Client: The target is bacterial holo-[acyl-carrier-protein] synthase: MSNPTDDLGRPVPGIGIDVVDLDSFTESCSREGFIEKVFCKSEIAYCQAKKDPFPSFAGRFAVKEAFYKALGDPDLKAVPWRGIETISEHGQLRVQLSEKLQKKMKGRKIYLSLTHSNYVAAAVVLLLTE

The starting antibody Fv, numbered sequentially along each chain, heavy (HC) and light (LC), is: VH: QVQLVQSGAEVKKPGESVKVSCKASGYRFGIYRIHWVRQAPGQGLEWMGWIWPNRGKTQYNEKFKGRVTITADKSTSTAYMELSSLRSEDTAVYYCARGYFAFYYWGQGTTVTVSS VL: DIQMTQSPSSLSASVGDRVTITCKASQNIGSRLAWYQQKPGKAPKLLISSASTLQSGVPSRFSGSGSGTDFTLTISSLQPEDFATYFCQQVKSLPYTFGQGTKVEIK

In silico complex, binder last:
């Protein structure tokens, strides 16, 4: 079952938001293999270079969840964690997708914002046709 | 501006106990584990254990199990390490540290001298 | 317990030299290794986490490599402020253990 389209066969916009509680997120990270299962090597290296790495990890976790919600693909039964990679370059954030996920985008572009406090990380993801 | 500030130096006799404090500031205390590490004069570093205050969990190095107790007070953002039945070989600098993948922040150290 | 063995135990080098310190684990620890610098009378300072991840604020002349059991800390061009003792630490399994240290002296 494919995503809904408009009357010209173009995919409709997607929006997703996620909020991650930092306290419970640090507990999830304590489980053996969780970090490596969820995050790409580049994401791990970036976050671990921070003196306080867990807000950065939580933010990227929130991006993955928000993207999954924004895509809304009924054929995806679980978040494809490492298929959704957040890249930080020169103070800019972008998402790099696996080939499978890029095909599901159907030409849409990804717009995102993420933030955190001492308590939560939050992300919003928009999928729009240019 | 994460800081870990430890209590002052202690001089003890064999058989006594010592309790070293580590006051944390600059972050949400209890989210992260606090570790205790000691270093005898001219020696390497030895991990003693950790506490995870928000989870109420501790882990100890078996070498010290039975003599070391690690606690925390969330209302004062302070971790404690108590070492009992002191011996002369317990003379060391005792550090607290915050970390998970590595120890990112360290206290300044507390010198404990055990002499008869 | 996982034993961590450093080589050499001490060395002397000149400013500008390339310095290599090795650390060997008695069991496979993957990449769960950290490197610390310690100056006399001071607490250790984290240089590298996860075998190769350079910490913010640490000079780029420091680098780490390796996985499994064999790890290396490299200082590409030794500076006078690099006089210190260097320790590796495994964080794979309890008890966490440190290497015995490598003292680096500047000629």
């Amino acid at each position: 079952m494919s995503n809904p389209t408009d009357d010209l066969g173009r995919p409709v916009p997607g929006i997703g938001i996620d909020v991650v509680d930092l306290d419970s997120f640090t507990e999830s990270c304590s489980r053996e293999g969780f970090i490596e299962k969820v995050f790409c090597k580049s994401e791990i290296a970036y976050c671990q270079a921070k003196k306080d790495p867990f807000p950065s990890f939580a933010g990227r976790f929130a991006v993955k969840e928000a993207f999954y919600k924004a895509l809304g693909d009924p054929d995806l039964k679980a978040v494809p964690w490492r298929g959704i990679e957040t890249i930080s370059e020169h103070g800019q954030l972008r998402v790099q997708l696996s080939e499978k996920l890029q095909k599901k985008m159907k030409g849409r572009k990804i717009y995102l914002s993420l933030t955190h406090s001492n308590y939560v990380a939050a992300a919003v993801v928009l999928l729009l046709t240019e | 501006q994460v800081q870990l500030v430890q209590s002052g130096a202690e001089v003890k006799k064999p058989g006594e106990s010592v309790k070293v404090s580590c006051k944390a500031s600059g972050y949400r205390f209890g989210i992260y584990r606090i570790h205790w590490v000691r270093q005898a004069p001219g020696q390497g570093l030895e991990w003693m254990g950790w506490i995870w205050p928000n989870r109420g969990k501790t882990q100890y190095n078996e070498k010290f199990k039975g003599r070391v107790t690690i606690t925390a007070d969330k209302s004062t953002s302070t971790a404690y390490m108590e070492l009992s039945s002191l011996r002369s070989e317990d003379t060391a600098v005792y550090y607290c540290a915050r970390g998970y993948f590595a120890f990112y922040y360290w206290g300044q150290g507390t010198t404990v001298t055990v002499s008869s | 317990d996982i034993q961590m063995t450093q080589s050499p135990s001490s060395l002397s080098a000149s400013v500008g030299d390339r310095v290599t310190i090795t650390c060997k684990a008695s069991q496979n620890i993957g990449s769960r290794l950290a490197w610390y610098q310690q100056k006399p009378g001071k607490a250790p300072k984290l240089l590298i986490s996860s075998a190769s991840t350079l910490q913010s604020g640490v000079p780029s002349r420091f680098s780490g490599s390796g996985s499994g059991t064999d790890f290396t800390l490299t200082i590409s061009s030794l500076q006078p402020e690099d006089f210190a003792t260097y320790f590796c630490q495994q964080v794979k399994s309890l008890p966490y253990t440190f290497g015995q240290g490598t003292k680096v002296e500047i000629k």

Consultant: All structures and binding effects here are computed, and none is experimentally tested.

Client: Would swapping the starting design for HC Y100F + LC S52T + LC T53I improve our hit?

Consultant: Yes, a predicted improvement, so all three carry forward. HC F100 in CDR-H3 loses tyrosine's hydrogen bond to the target's C29 backbone but still packs against C29, S30 and F54. LC I53 in CDR-L2 adds target A45 to its Q48 and A49 contacts, while LC 52 stays unengaged. More nonpolar packing may help, though no replacement is isolated.

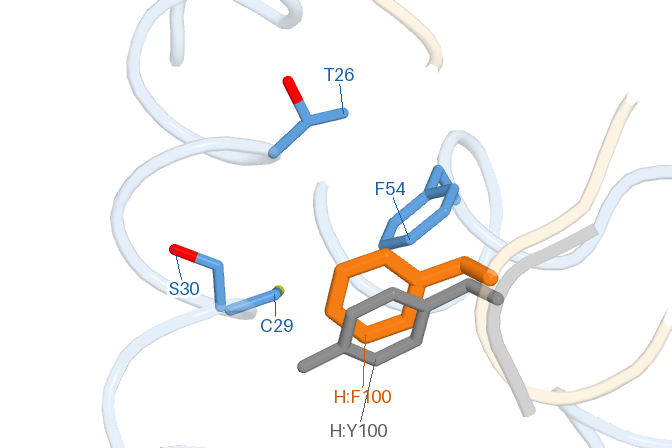
HC Y100F beside target C29, S30 and F54, with the old side chain gray, the new orange and the target blue. These views use one predicted model apiece and draw its polar contacts as dashes; the text goes by what most predictions agree on, which may be fewer bonds.

Client: I'm deciding whether to order HC R28K + HC F100I + LC I53Y. Does it bind better or worse than the best design so far?

Consultant: Far worse, in the prediction. HC K28 loses arginine's salt bridge to target D21, HC I100 leaves C29 and S30 for T26, and LC Y53 trades A49 for I44. The new shapes may fit these helical surfaces less well.

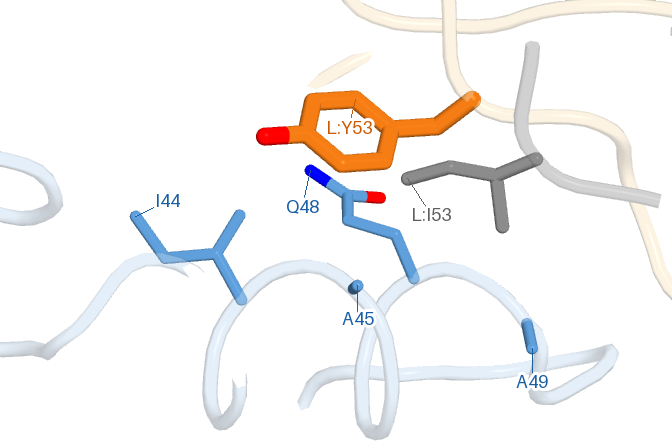
LC I53Y beside target I44, A45, Q48 and A49.

Client: Is HC F103L + LC V91L + LC S93E an improvement over the best design so far?

Consultant: No, it's predicted to be on par, and isn't kept. None of these CDR3 positions steadily contacts the target before or after.

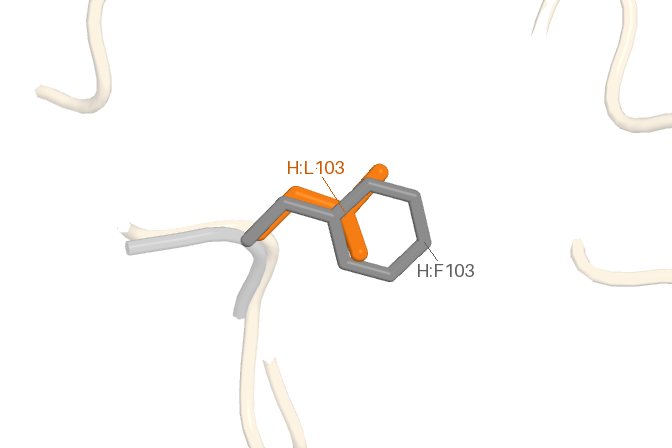
HC F103L, with no target residue close enough to draw.

Client: Up, down or flat: how does HC A102G + LC R32K + LC V91L affect binding?

Consultant: Up, as modelled, making this the best design so far. LC R32 only grazed target E32 and E36, and none of the new residues makes a steady contact here. Some CDR-H3 packing is even lost, so the contacts don't explain the gain.

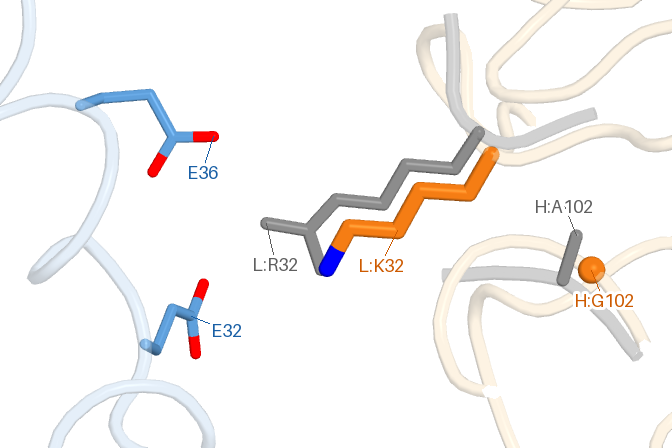
LC R32K and HC A102G, with target E32 and E36.

Client: Briefly: HC R28K + HC F101G + LC I53S and binding?

Consultant: Predicted to impair it severely. HC K28 keeps the contact with target Y119, but glycine removes the HC F101 ring from among I35, Q48, P53 and F57, and LC S53 merely brushes A45 and Q48. HC F100 takes over some contacts, apparently too little to replace the lost hydrophobic packing.

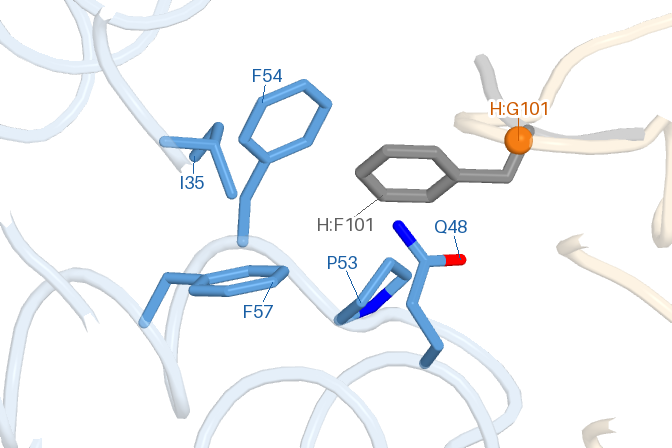
HC F101G beside target I35, Q48, P53, F54 and F57.

Client: Would switching to LC S56E improve our hit?

Consultant: Yes, binding is predicted to improve, and this becomes the best design so far. The CDR-L2 position keeps its backbone hydrogen bond to target A49 and exchanges serine's side-chain hydrogen bond for a salt bridge with K50. That charge pairing probably drives the gain.

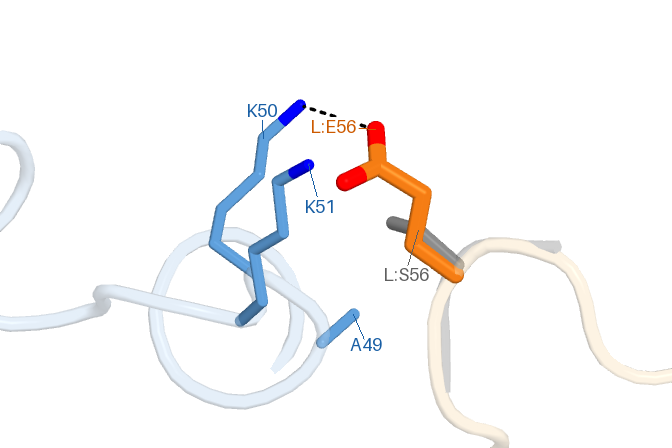
LC S56E beside target A49, K50 and K51.

Client: Before I order HC R55K + LC I53L + LC L54V, does it bind better or worse?

Consultant: Worse; predicted binding drops. HC R55 in CDR-H2 pairs with both target D23 and E27, whereas lysine holds only E27. LC L53 loses A49, which LC 54 just skims either way. Arginine's broad charged tip may be better at spanning two acids.

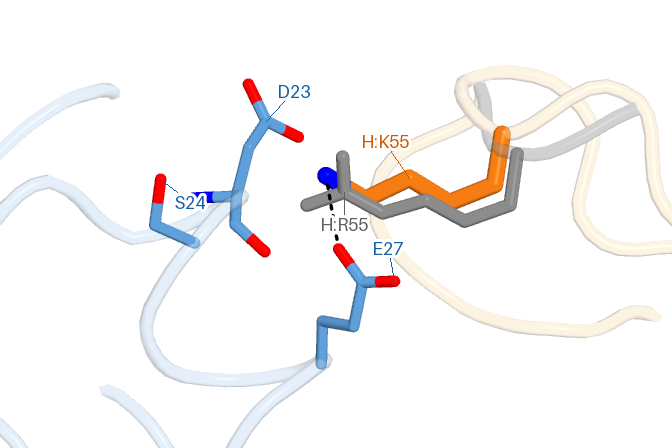
HC R55K beside target D23, S24 and E27.

Client: Is HC N54R + HC R55T + HC F100Y an improvement?

Consultant: No, a predicted step backward. HC R54 pairs with target E27 but loses asparagine's hydrogen bond to D23, and HC T55 has no steady contact. HC Y100 regains the C29 hydrogen bond. Neither gain seems to cover the loss of HC R55.

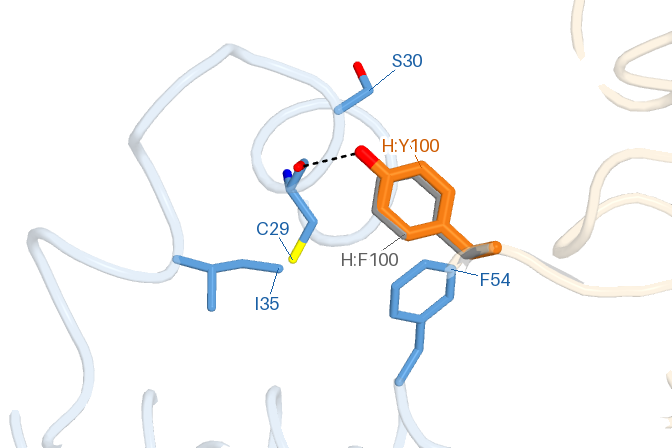
HC F100Y beside target C29, S30, I35 and F54.

Client: Up, down or flat for HC R55Y + HC R98H + HC Y104Q?

Consultant: Sharply down, by prediction. HC Y55 forfeits the salt bridges to target D23 and E27, and HC H98 the one to D52, while HC Q104 keeps the K51 contact. Removing positive charge opposite three acids is the likely cost.

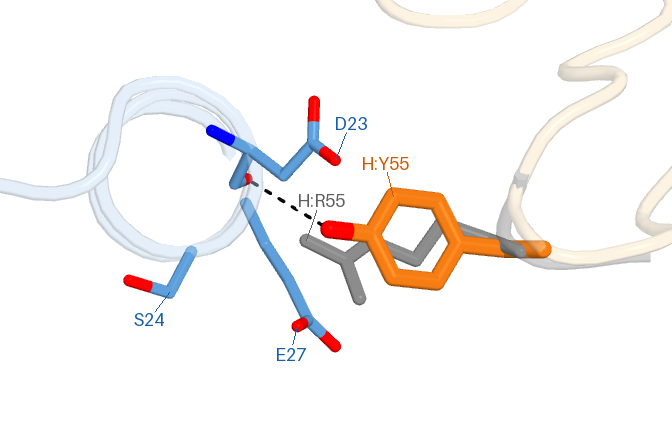
HC R55Y beside target D23, S24 and E27.

Client: Briefly: HC Y105R + LC I53A + LC E56F?

Consultant: Expected to impair binding greatly. HC R105 loses tyrosine's contacts with target K51 and D52, and LC A53 reaches only Q48. LC F56 lies against K51 but gives up the A49 hydrogen bond and K50 salt bridge. The hold on this helix end and loop seems to loosen throughout.

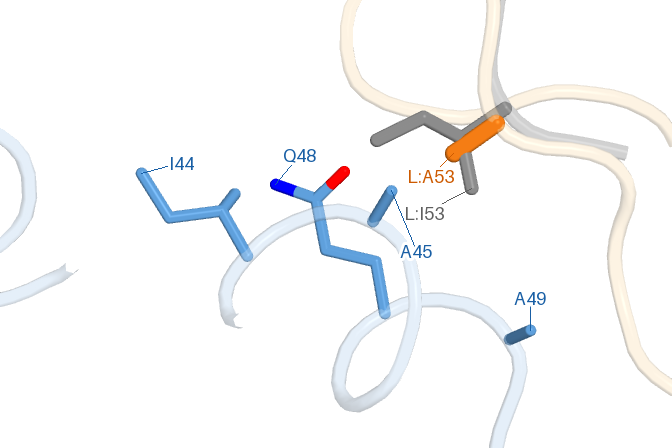
LC I53A beside target I44, A45, Q48 and A49.

Client: Would swapping in HC F100L improve our hit?

Consultant: No, a predicted setback. Leucine keeps target F54 but loses S30, and HC F101 and HC Y105 shed contacts too. This lone replacement suggests the site prefers a broad ring to a smaller hydrophobic group.

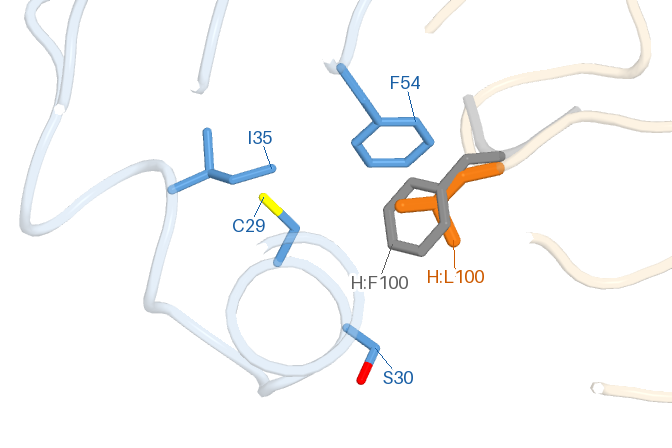
HC F100L beside target C29, S30, I35 and F54.

Client: If I order HC I31Y + HC W52A + HC R55Y, should it bind better or worse?

Consultant: Much worse, as computed. HC Y31 adds target L22 and Y119, but HC A52 abandons tryptophan's packing across T26, E27 and S30. HC Y55 still touches D23 and E27, without salt bridges. Those losses probably outweigh the added contacts.

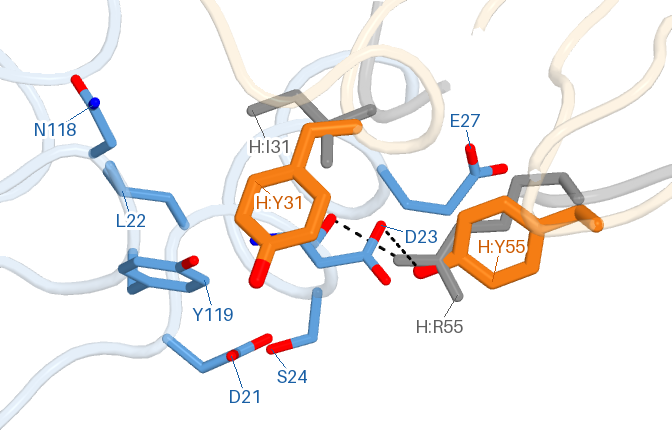
HC I31Y and HC R55Y, with target L22, D23, E27 and Y119.

Client: Is HC R33Y an improvement?

Consultant: No, it's modelled as a step backward. Either side chain only grazes target S30 from CDR-H1. However, HC Y32 loses T26 and HC W52 loses S30, so the cost may come from unsettling neighbors.

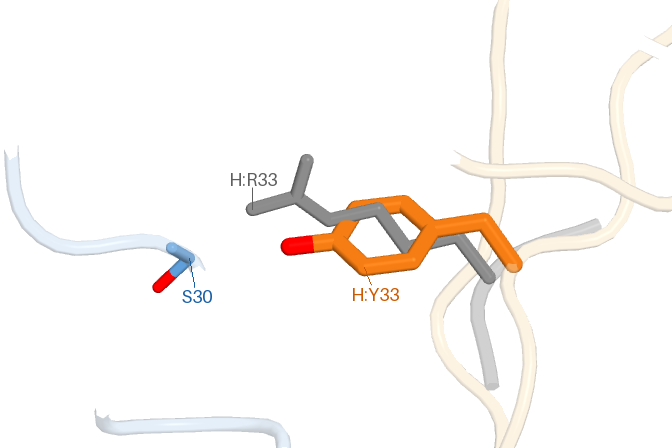
HC R33Y beside target S30.

Client: Up, down or flat for HC R28V + HC W52H + HC F101H?

Consultant: Predicted down. HC V28 keeps target Y119 and adds N118, but HC H52 scarcely reaches the helix that tryptophan covered. HC H101 hydrogen-bonds to Q48 while losing I35, P53, F54 and F57. Smaller polar rings seem poor substitutes at these packing sites.

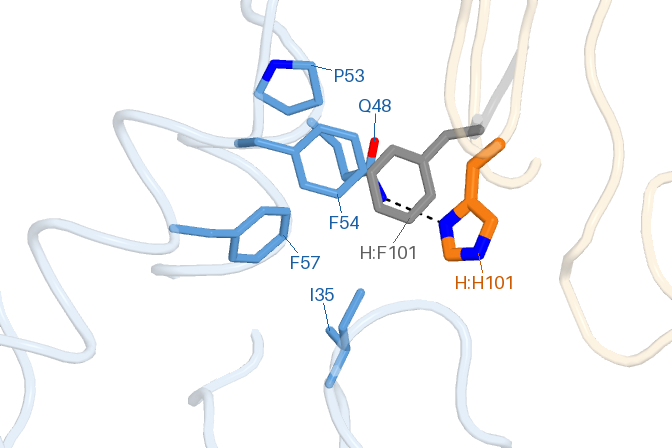
HC F101H beside target I35, Q48, P53, F54 and F57.

Client: Briefly: HC Y32R and binding?

Consultant: Predicted to impair it. Tyrosine packs against target T26 and F54; arginine keeps F54, hydrogen-bonds to T26 and pairs with D52. Yet HC I31 and HC Y105 lose their hydrogen bonds to those same two residues, so the new bonds may just displace existing ones.

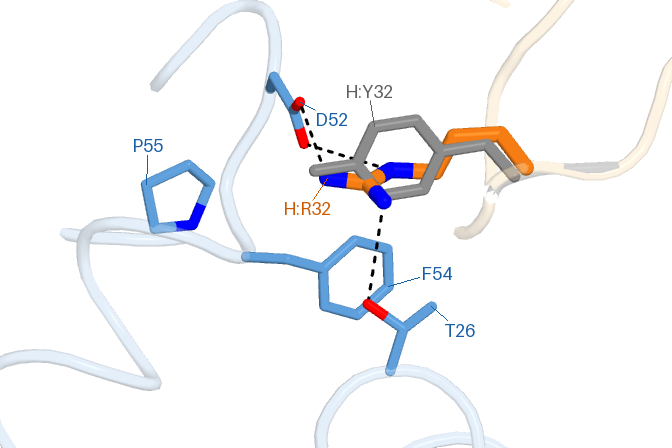
HC Y32R beside target T26, D52, F54 and P55.

Client: Would moving to LC T52S + LC E56S + LC L91T improve our hit?

Consultant: No, the prediction is a setback. LC 52 and LC 91 remain unengaged, while LC S56 trades the target K50 salt bridge for its old A49 hydrogen bond. That fits the earlier gain from glutamate alone.

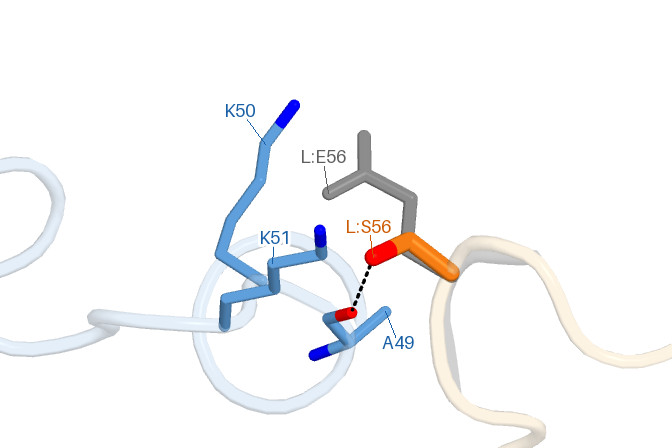
LC E56S beside target A49, K50 and K51.

Client: I'm weighing an order of HC I31R + HC F100P + HC Y105L. Better or worse?

Consultant: Worse; binding is expected to drop. HC R31 leaves target D23 and pairs with D52, HC P100 trades S30 for P53, and HC L105 loses K51 and D52. The new salt bridge apparently cannot offset two missing aromatic rings.

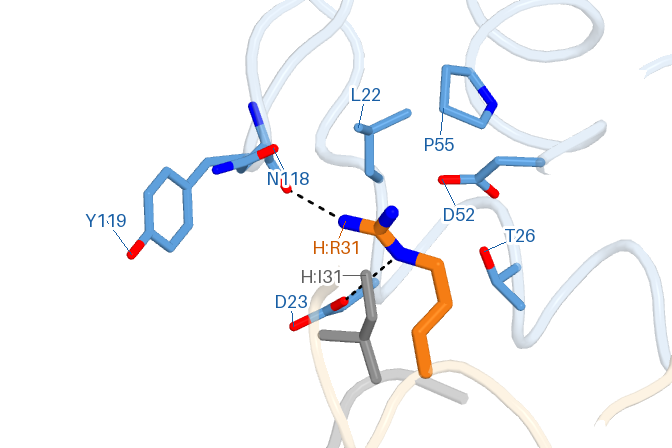
HC I31R beside target D23, T26, D52 and N118.

Client: Which design comes out best overall?

Consultant: The one carrying HC Y100F + HC A102G + LC R32K + LC S52T + LC T53I + LC S56E + LC V91L, predicted to bind far better than the start: VH: QVQLVQSGAEVKKPGESVKVSCKASGYRFGIYRIHWVRQAPGQGLEWMGWIWPNRGKTQYNEKFKGRVTITADKSTSTAYMELSSLRSEDTAVYYCARGFFGFYYWGQGTTVTVSS VL: DIQMTQSPSSLSASVGDRVTITCKASQNIGSKLAWYQQKPGKAPKLLISSATILQEGVPSRFSGSGSGTDFTLTISSLQPEDFATYFCQQLKSLPYTFGQGTKVEIK

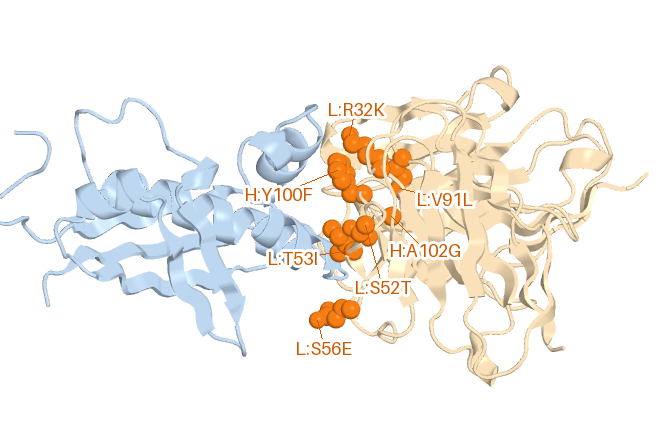
The final complex, target pale blue and binder pale orange, with changed side chains as orange spheres.

Client: What does this target want from a binder?

Consultant: The predictions favor a hydrophobic center edged by matching charges. HC F101 sits among target I35, Q48, P53, F54 and F57, with aromatic HC F100, HC Y32 and HC W52 covering F54 and the T26 to S30 helix face. Nonpolar LC I53 suits target A45, Q48 and A49, and HC Y105 holds K51 and D52.

Around these, they favor arginine at HC 55 for target D23 and E27, arginine at HC 98 for D52, and glutamate at LC 56 for K50. In the final model, LC K32 and LC K92 also pair with target E32.

They argue against shrinking the aromatics, removing those charges, or disturbing supporting residues such as HC R33, and an added salt bridge need not repay lost contacts. The evidence is clearest for HC 32, HC 33, HC 100 and LC 56, each changed alone; the other preferences are inferred from contacts and combined replacements.